# Fitting a minibinder to the helices of a flagellar protein

This site mixes greasy leucine, isoleucine and alanine side chains with charged lysines, aspartates and glutamates. A binder has to cover the nonpolar patches while leaving each nearby charge either a partner or access to water. The target is a flagellar biogenesis protein from Pseudoalteromonas, and the minibinder has 66 residues and meets it with two helices.

Target sequence: MDNKTELCIQQLNSQISSLEALTQLLDEELTALSSRNGDGLKDIARQKITFLNTIQKTDKDLSTFPADIFKDPDVVPLTKKVNTLLHKCKNQNEVNAKAAHLANMTVRELKEILIGTPTSTTYTEEGSVVENVGELVKNLKA

Starting binder sequence: DDDADILLEKYNIFLDEFNKVVKRIDDGDGDGDDDDDIFLVIILSFVVLEFLFEYISFRLKEKISQ

Predicted structure:
Amino acid sequence: MDNKTELCIQQLNSQISSLEALTQLLDEELTALSSRNGDGLKDIARQKITFLNTIQKTDKDLSTFPADIFKDPDVVPLTKKVNTLLHKCKNQNEVNAKAAHLANMTVRELKEILIGTPTSTTYTEEGSVVENVGELVKNLKA
Amino acid sequence: DDDADILLEKYNIFLDEFNKVVKRIDDGDGDGDDDDDIFLVIILSFVVLEFLFEYISFRLKEKISQ
């Protein structure tokens, strides 16, 4: 095995390890979303970005290898595993995103019911829904 | 490829937004625990991950097909 191929394998194994660790963090995030642990979720979001920075740097290094190295029989299984882990992480990320949106919507709906009282909530409900959507869009664009 | 450049650009844009909101939370006084900012950080992290992983998936597919 030549030196460049060995370095590519080392980088692919590093990427696999980073993606496996990120998968574990995403499982932890789903649990924290279920418990509405805001400080925990903030810490997880920071850790996610740290993993993404590492993954991006490893991907940049991988992009520098000649394409024929990626056809090597010892390399092909590792690139397939990276692709499988990428897909797994993307799928879990989508599940977590939906859970976070649902959790935030439930909290806002409960606050509207509790703060607005039955009479106030009924009278302003269409306005409240429109304002809540506008606030969500505004917050996402910020 | 133009598609890969678009994905990487989106990743960088949302990463910059993420970093700005984190700095706002970190620089905050007693009000730095705004639930809307914490939620925004969480949502931005989902978007940043999505664009980066789409970019990496696309780039690896292109590399292998060369």
């Amino acid at each position: 095995m030549d030196n460049k191929t060995e370095l590519c394998i080392q980088q692919l194994n590093s990427q696999i390890s980073s993606l496996e660790a990120l998968t574990q963090l995403l499982d932890e995030e789903l649990t924290a979303l279920s418990s509405r642990n805001g400080d925990g979720l903030k810490d997880i979001a920071r850790q996610k970005i740290t993993f993404l920075n590492t993954i991006q740097k490893t991907d940049k290094d991988l992009s520098t290898f000649p394409a024929d190295i990626f056809k090597d029989p010892d390399v092909v299984p590792l690139t397939k595993k990276v692709n499988t882990l990428l897909h797994k992480c993307k799928n879990q990320n989508e599940v977590n995103a939906k859970a976070a949106h649902l959790a935030n919507m439930t909290v806002r709906e409960l606050k509207e019911i509790l703060i607005g009282t039955p009479t106030s909530t009924t009278y302003t409900e269409e306005g409240s829904v429109v304002e809540n959507v506008g606030e969500l869009v505004k917050n996402l664009k910020a | 490829d133009d598609d890969a450049d678009i994905l990487l650009e989106k990743y960088n844009i949302f990463l910059d937004e993420f970093n700005k909101v984190v700095k706002r939370i970190d620089d905050g006084d007693g009000d730095g625990d705004d639930d809307d900012d914490i939620f925004l950080v969480i949502i931005l992290s989902f978007v940043v991950l999505e664009f980066l992983f789409e970019y990496i998936s696309f780039r690896l597919k292109e590399k292998i097909s060369q």

All structures and outcomes here are computed, and none has been confirmed by experiment. Each mutant is made from the best design so far and compared with it. Replacements are always in the binder, and the target's residues are identified as such.

## The central helical face

Is F18Y+L40N+E50Y+I56Y a good idea or a bad idea for binding? A bad idea: predicted binding drops sharply. On the first helix, Y18 keeps the phenylalanine's contacts with target A45 and I49, adds K48 and L52, and hydrogen-bonds to the A45 backbone. On the second, Y56 extends to target I55 and Q56, Y50 grazes target N93, and position 40 still has no steady partner. The binder shifts, however, and its Y11 and L15 lose their packing. No single replacement can be blamed.

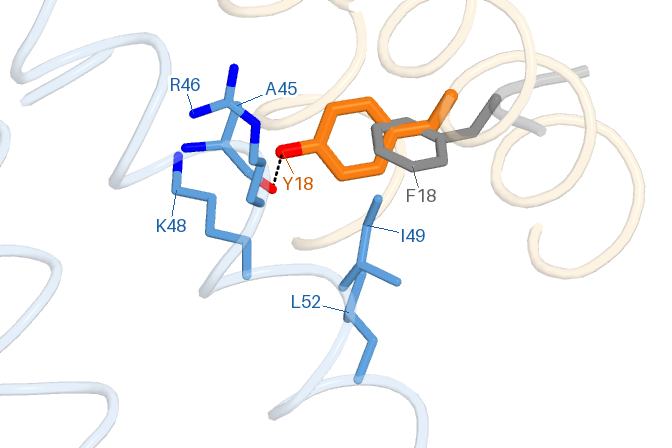
F18Y is shown with target A45, K48, I49 and L52, the old side chain in gray, the new one in orange and the target's residues in blue. Dashes in these pictures mark polar contacts in a single prediction; the discussion ignores those that don't recur across predictions.

How does S57A look for binding? Poor; modelled binding deteriorates. The serine, on the second helix, only brushes target L86, and alanine brushes both N83 and L86. Binder S45, L49 and F53 lose some packing, though the local contacts do not explain why.

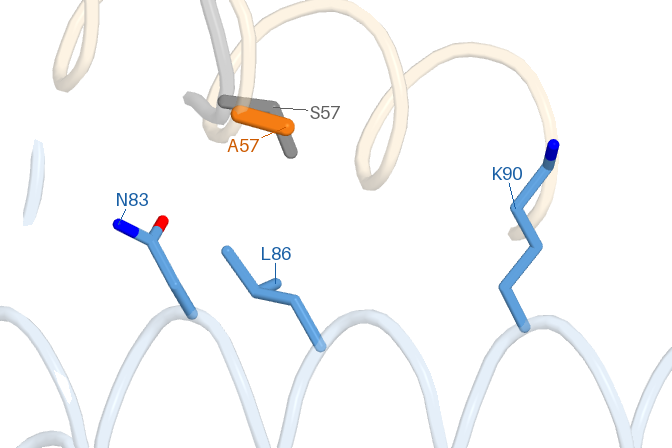
S57A is shown beside target N83, L86 and K90.

Does L8A+V41N+L52Y+I56E gain or lose affinity? It is predicted to lose a great deal. Binder positions 8 and 41 have little contact before or after, while Y52 adds target I55 to the leucine's contacts with target L52 and Q56. E56 puts a negative charge beside target D59, where isoleucine offers a neutral surface, and the binder moves. Repulsion is a plausible contributor, but it is not isolated here.

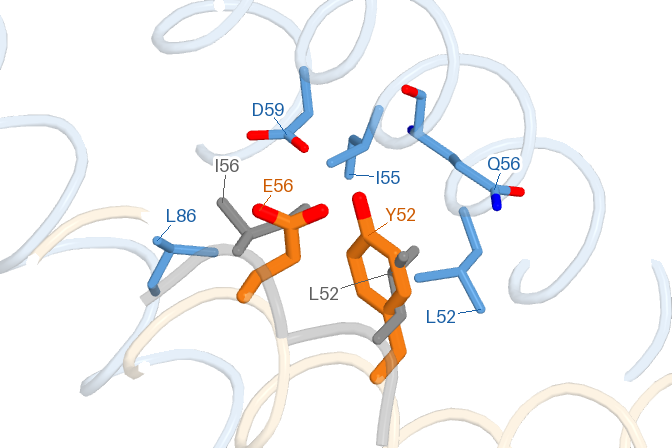
L52Y and I56E appear with target L52, I55, Q56, D59 and L86.

Is the binder weaker or stronger with E54D? Weaker, by prediction. Binder E54, on the second helix, lies against target K90 and forms a salt bridge with it. Aspartate, one carbon shorter, keeps the bridge but gives up the packing, and neighbouring binder F53 loses target L19 and I55. In this design, the charge pair alone may not make up for that lost contact.

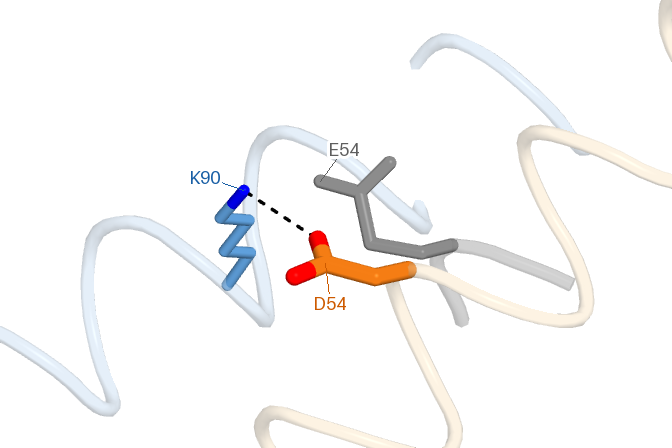
E54D is drawn next to target K90.

In which direction does E17D+D26H+L49R+E54R push binding? Steeply downward in the prediction. H26 and R54 forfeit the salt bridges to target R46 and K90, respectively, while position 17 stays unengaged. R49 retains the leucine's contacts with target L26, L52 and N93 and pairs with target E29, but also brings its positive charge near target K48. The new salt bridge apparently cannot offset the combined costs.

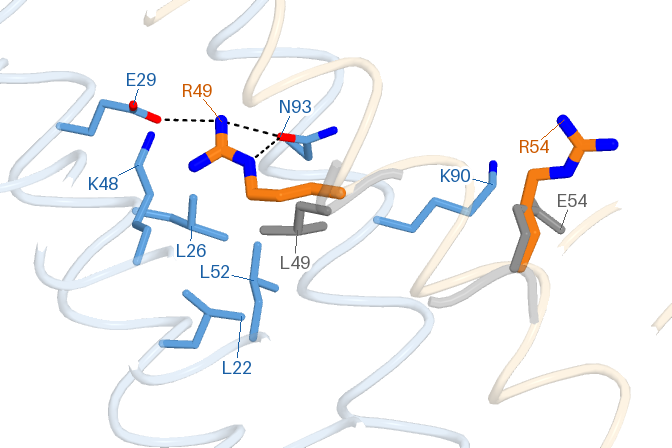
L49R and E54R are shown among target L26, E29, K48, L52, K90 and N93.

Is L49Y an upgrade? No, a predicted downgrade. Tyrosine trades the leucine's contacts with target L26 and N93 for L22 and K48, and hydrogen-bonds to the target backbone at K48 and L52. The binder shifts, and its F18 and S45 come away from target A45. The ring may be too bulky to fit without disturbing the surrounding interface.

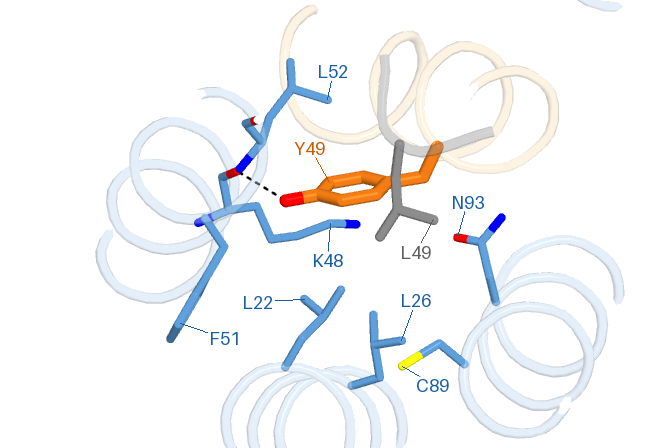
L49Y appears with target L22, L26, K48, L52 and N93.

Is I56H a good or a bad idea? Bad; computed binding falls a long way. Histidine keeps the isoleucine's contacts with target D59 and L86 and adds hydrogen bonds to target Q15 and D59. Yet the binder is displaced, losing packing around target A45 and I49. A polar ring must shed water to enter an interface, and its new bonds may not repay that cost.

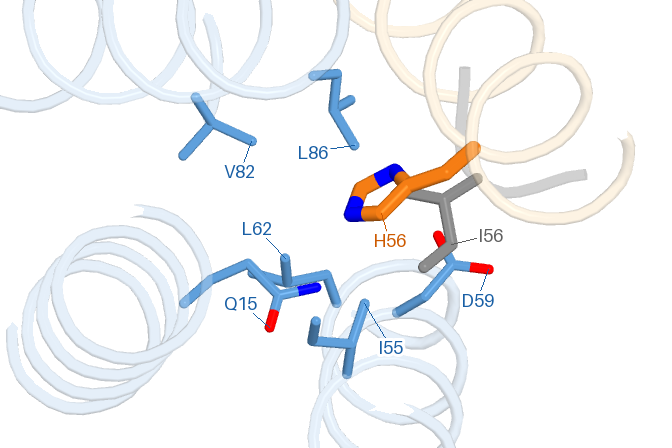
I56H is shown with target Q15, I55, D59 and L86.

## Charged residues and their nonpolar neighbours

How does E50K look for binding? Unremarkable, with predicted binding about unchanged. Binder E50 sits near the like charge of target E94, and lysine removes that pairing and rests against target L140. Binder F51 gains target L136, but binder L15, L49 and F53 each give up some contact, so gains and losses may cancel. The starting design remains the best so far.

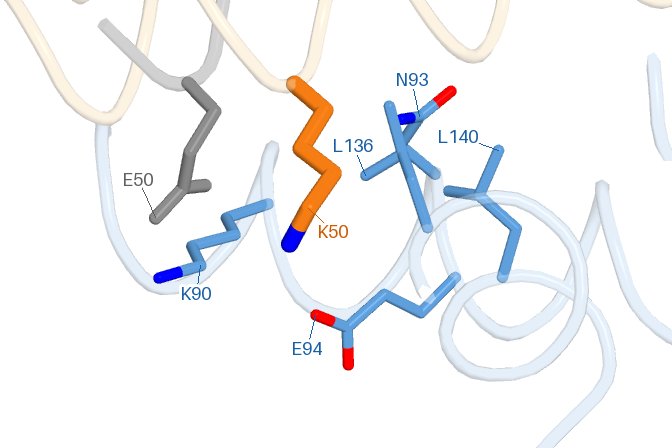
E50K is drawn with target K90, E94, L136 and L140.

Does D26K+L40P+L52V+R59F gain or lose affinity? It loses heavily in the prediction, and the binder cannot be placed reliably enough to describe new contacts. The replacements remove the charges that pair with target R46 and D59, shorten a leucine lying against target L52 and Q56, and put a proline into the second helix. Proline tends to disrupt helices, but any of these changes could contribute.

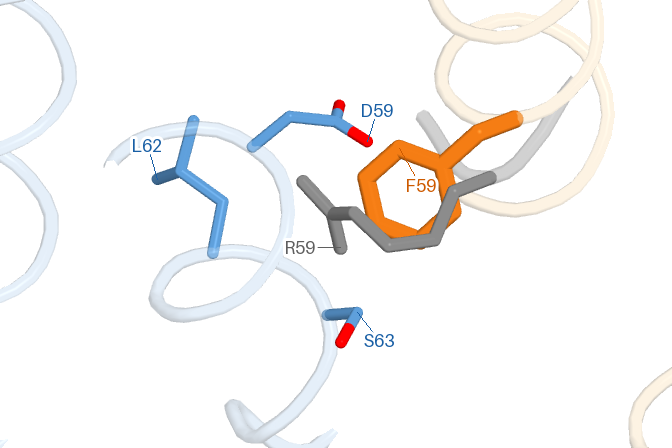
R59F is shown with target D59, L62 and S63.

Weaker or stronger: the binder with D36K+V48M+E50W+I56K? Much weaker, as modelled. Position 36 remains without a steady partner, M48 keeps target I49 but loses target L52, and the large W50 only skims target K90 and N93. K56 forms a salt bridge with target D59 while letting go of L86. Poorer nonpolar packing is a possible cause, with each replacement's share unknown.

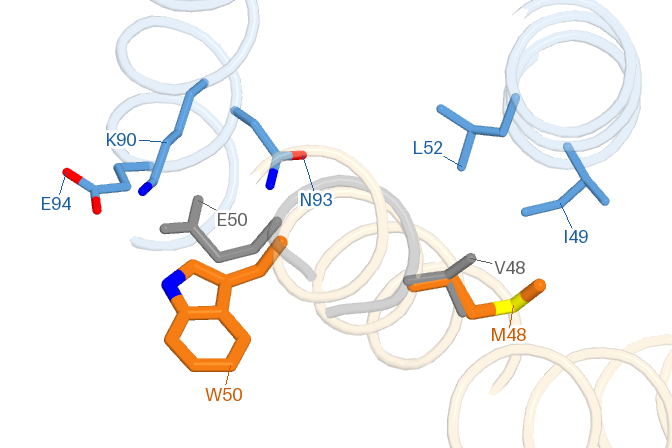
E50W and V48M appear with target I49, L52, K90, N93 and E94.

Which way does F18W push binding? Downward, according to the prediction. Binder F18 spans target A45 and I49, whereas tryptophan holds only I49, and binder S45 also loses its contact with target A45. The larger ring seems to fit this patch less well than phenylalanine.

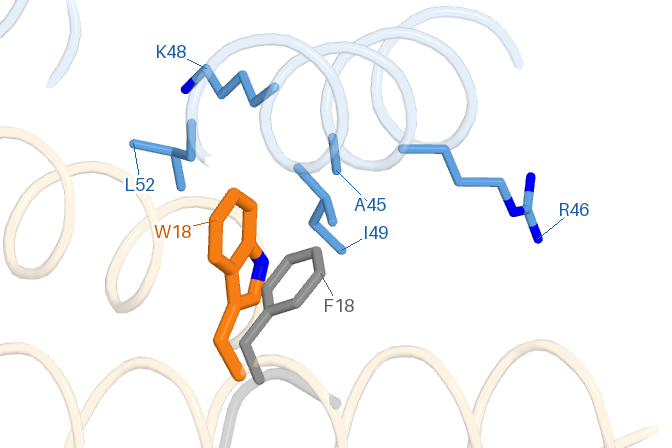
F18W is shown beside target A45, K48 and I49.

Is S45T an upgrade? No, a large predicted downgrade. Threonine preserves the serine's hydrogen bond to target K48, but leans on that lysine instead of target A45. The binder shifts, and its F18, V48 and L49 lose packing. There is probably little room for a branched side chain at this point on the second helix.

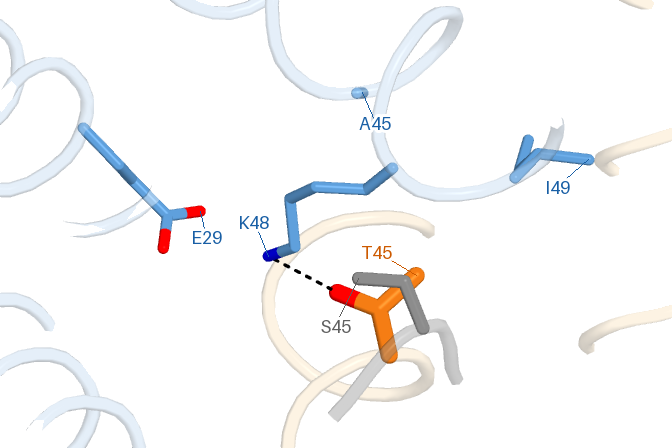
S45T is drawn with target E29, A45, K48 and I49.

Is I56K by itself a good idea or a bad one? A bad one; expected binding drops sharply. Lysine keeps contact with target D59 and L86, reaches Q56 and makes a salt bridge to D59. Meanwhile binder L15, L49 and L52 lose contacts. Even with an acid next door, this position appears to prefer a compact nonpolar side chain to a complementary charge.

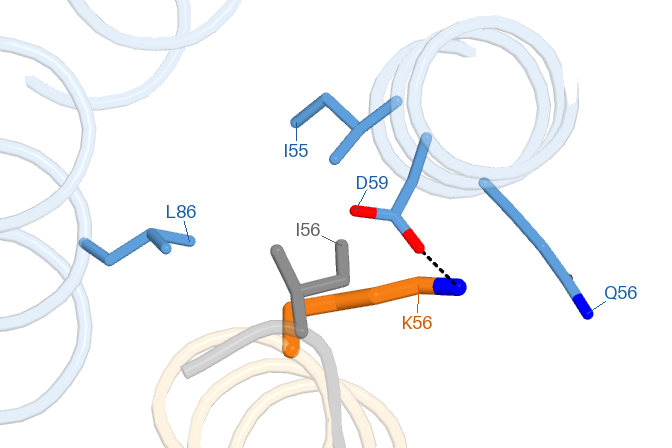
I56K appears with target I55, Q56, D59 and L86.

## Along the second helix

How does I42V look for binding? Promising: predicted binding improves. Valine, one carbon smaller, keeps the isoleucine's contact with target L41 and also meets M105 in a target loop. Elsewhere, binder F14 gains target I113 and L114, and binder I38 gains target G38. Trimming the side chain may let more of the target settle against the binder. I42V is carried forward in the best design so far.

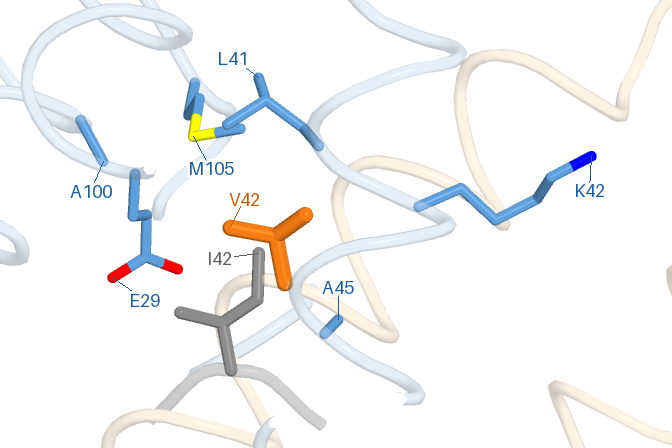
I42V is shown among target L41, K42, A45, A100 and M105.

Does adding D3K+F39Q+L49A+I56V gain or lose affinity? It gains predicted affinity. K3 lightly meets target E126 and V129, where aspartate has no steady contact. Q39 stays against target M105, as phenylalanine does, and adds a hydrogen bond to the target's T106 backbone. A49 keeps target L52 but releases L26 and N93, while V56 retains target D59 and L86.

Binder I43, L52 and F53 also pick up target V107, I55 and N93, respectively. Smaller side chains may help the helix seat itself, although no replacement can be credited separately. All four join I42V in the best design so far.

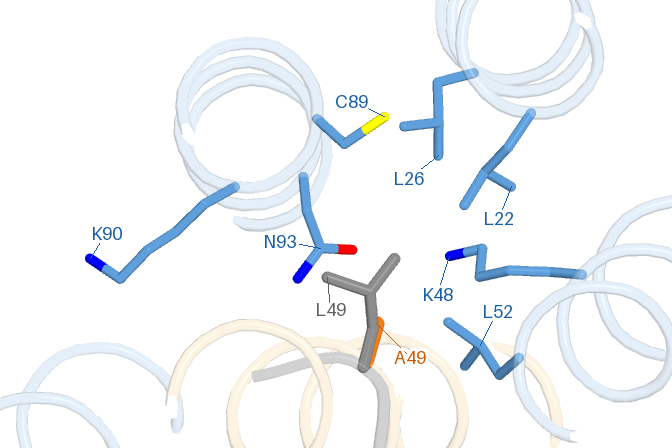
L49A is drawn with target L22, L26, K48, L52 and N93.

Is the binder weaker or stronger with S45I+F51V+K63T+Q66M? It is predicted to be weaker. I45 cannot make the serine's hydrogen bond to target K48, and V51 loses the phenylalanine's hold on target V129 and V133. T63 stays against target F70 but drops the hydrogen bonds to the backbone of S63 and F65, while the backbone bond from binder position 66 to target K71 disappears. The binder also shifts, and any of these losses could matter.

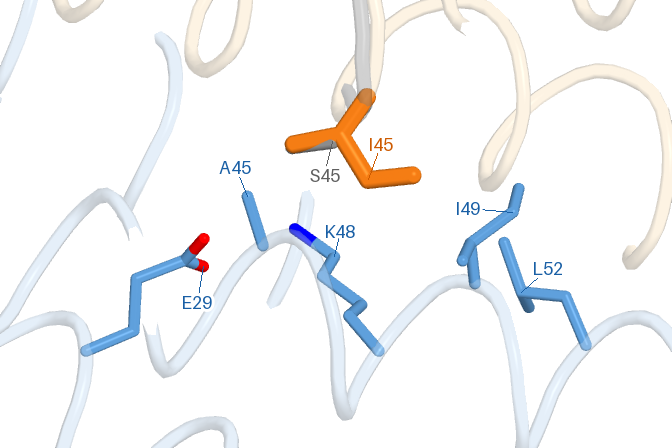
S45I appears beside target A45, K48, I49 and L52.

## The central face and its flanks

In which direction does D2K+Q39E+F46M+V48A push binding? Nowhere much; the prediction stays about level. K2 loses a faint contact with target E126, and E39 keeps target M105 without the bond to T106. M46 gives up target E29 and L140 but retains N96, A97, A100 and the backbone bond to N93. A48 only grazes target I49, which valine rests against. New contacts from binder Y11 and I25 may compensate, but the mutant is not carried forward.

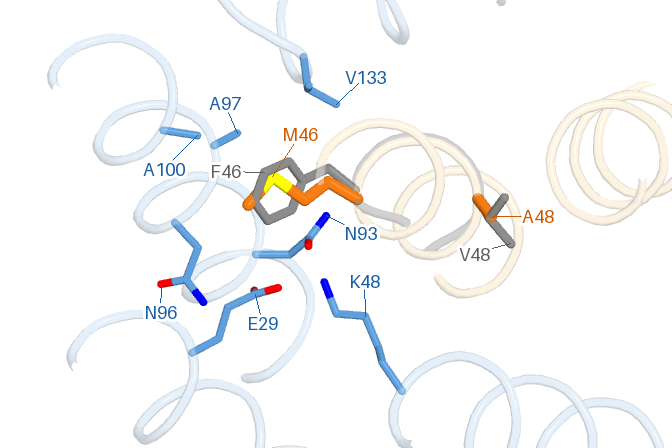
F46M and V48A are shown with target E29, K48, N93, N96, A97 and A100.

Is E9R+Y11M+L40N+R59Y an upgrade? No, a computed downgrade. Position 9 has no steady contact either way, and M11 loses the tyrosine's hydrogen bond to target N53. Binder L40 now lies against target E109 and L110, whereas asparagine makes only glancing contacts nearby. Y59 surrenders the arginine's salt bridge to target D59 and hydrogen bond to S63. These losses plausibly add up, though none is tested alone.

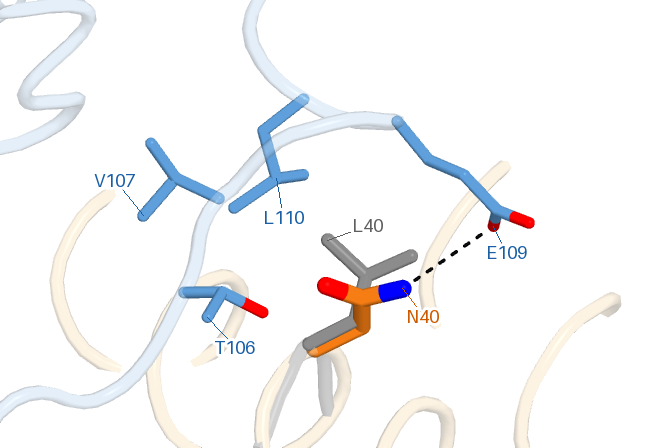
L40N is drawn with target T106, V107, E109 and L110.

Is E54D a good idea or a bad idea in this changed design? Neither, really: predicted binding holds about steady, and the replacement is not kept. Here binder E54 only brushes target K90, while aspartate forms salt bridges with target K90 and K141 and rests against the latter. The contrast with the earlier E54D mutant suggests that shortening costs less when there is little packing to lose and another lysine is within reach.

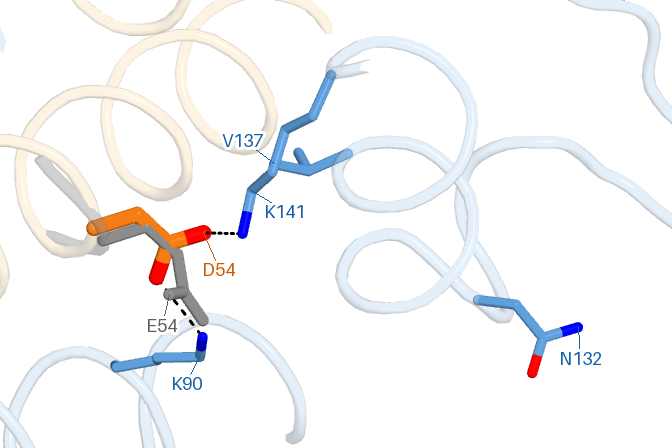
E54D appears with target K90, N132, V137 and K141.

## The whole interface

The best design overall carries D3K+F39Q+I42V+L49A+I56V. It is predicted to bind better than the starting design, and its interface is modelled with confidence.

Its sequence is: DDKADILLEKYNIFLDEFNKVVKRIDDGDGDGDDDDDIQLVVILSFVVAEFLFEYVSFRLKEKISQ

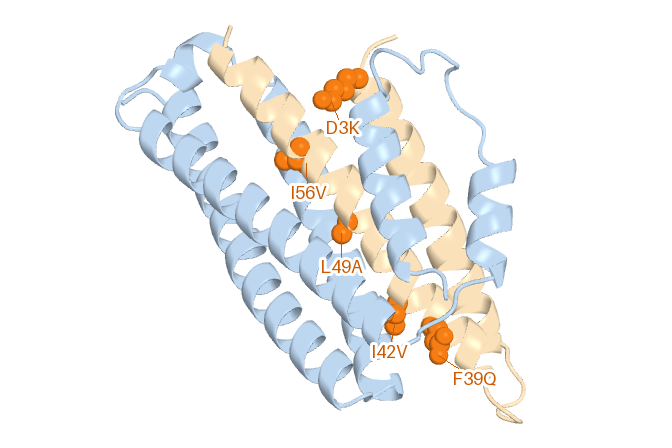
The whole complex shows the target in pale blue and the binder in pale orange, with the side chains that differ from the start as orange spheres.

What does this target want from a binder? The predictions favor a closely fitting, largely nonpolar second helix. Binder F46 covers target N96, A97 and A100, binder L52 meets target L52, I55 and Q56, and binder F53 lies among target L22, L52, C89 and K90. Around these they favor modest side chains: valine at 42, serine at 45, alanine at 49, and valine or isoleucine at 56. Only the gain from I42V is isolated. On the first helix, phenylalanine at 18 suits target A45 and I49, while binder F14 extends the interface to target I113 and L114.

The favored design also pairs binder R24, D26 and R59 with target E109, R46 and D59, respectively, and uses binder Q39 and K63 to hydrogen-bond to the target backbone. Binder positions 39, 46 and 48 show some latitude when changed together, and the preferred acid at 54 depends on its surroundings.

The predictions argue against larger rings at binder position 18, branching at 45, bulky residues at 49, and charged or aromatic residues at 56. On this surface, an added hydrogen bond or salt bridge is seldom expected to help if it comes at the expense of the packing around it.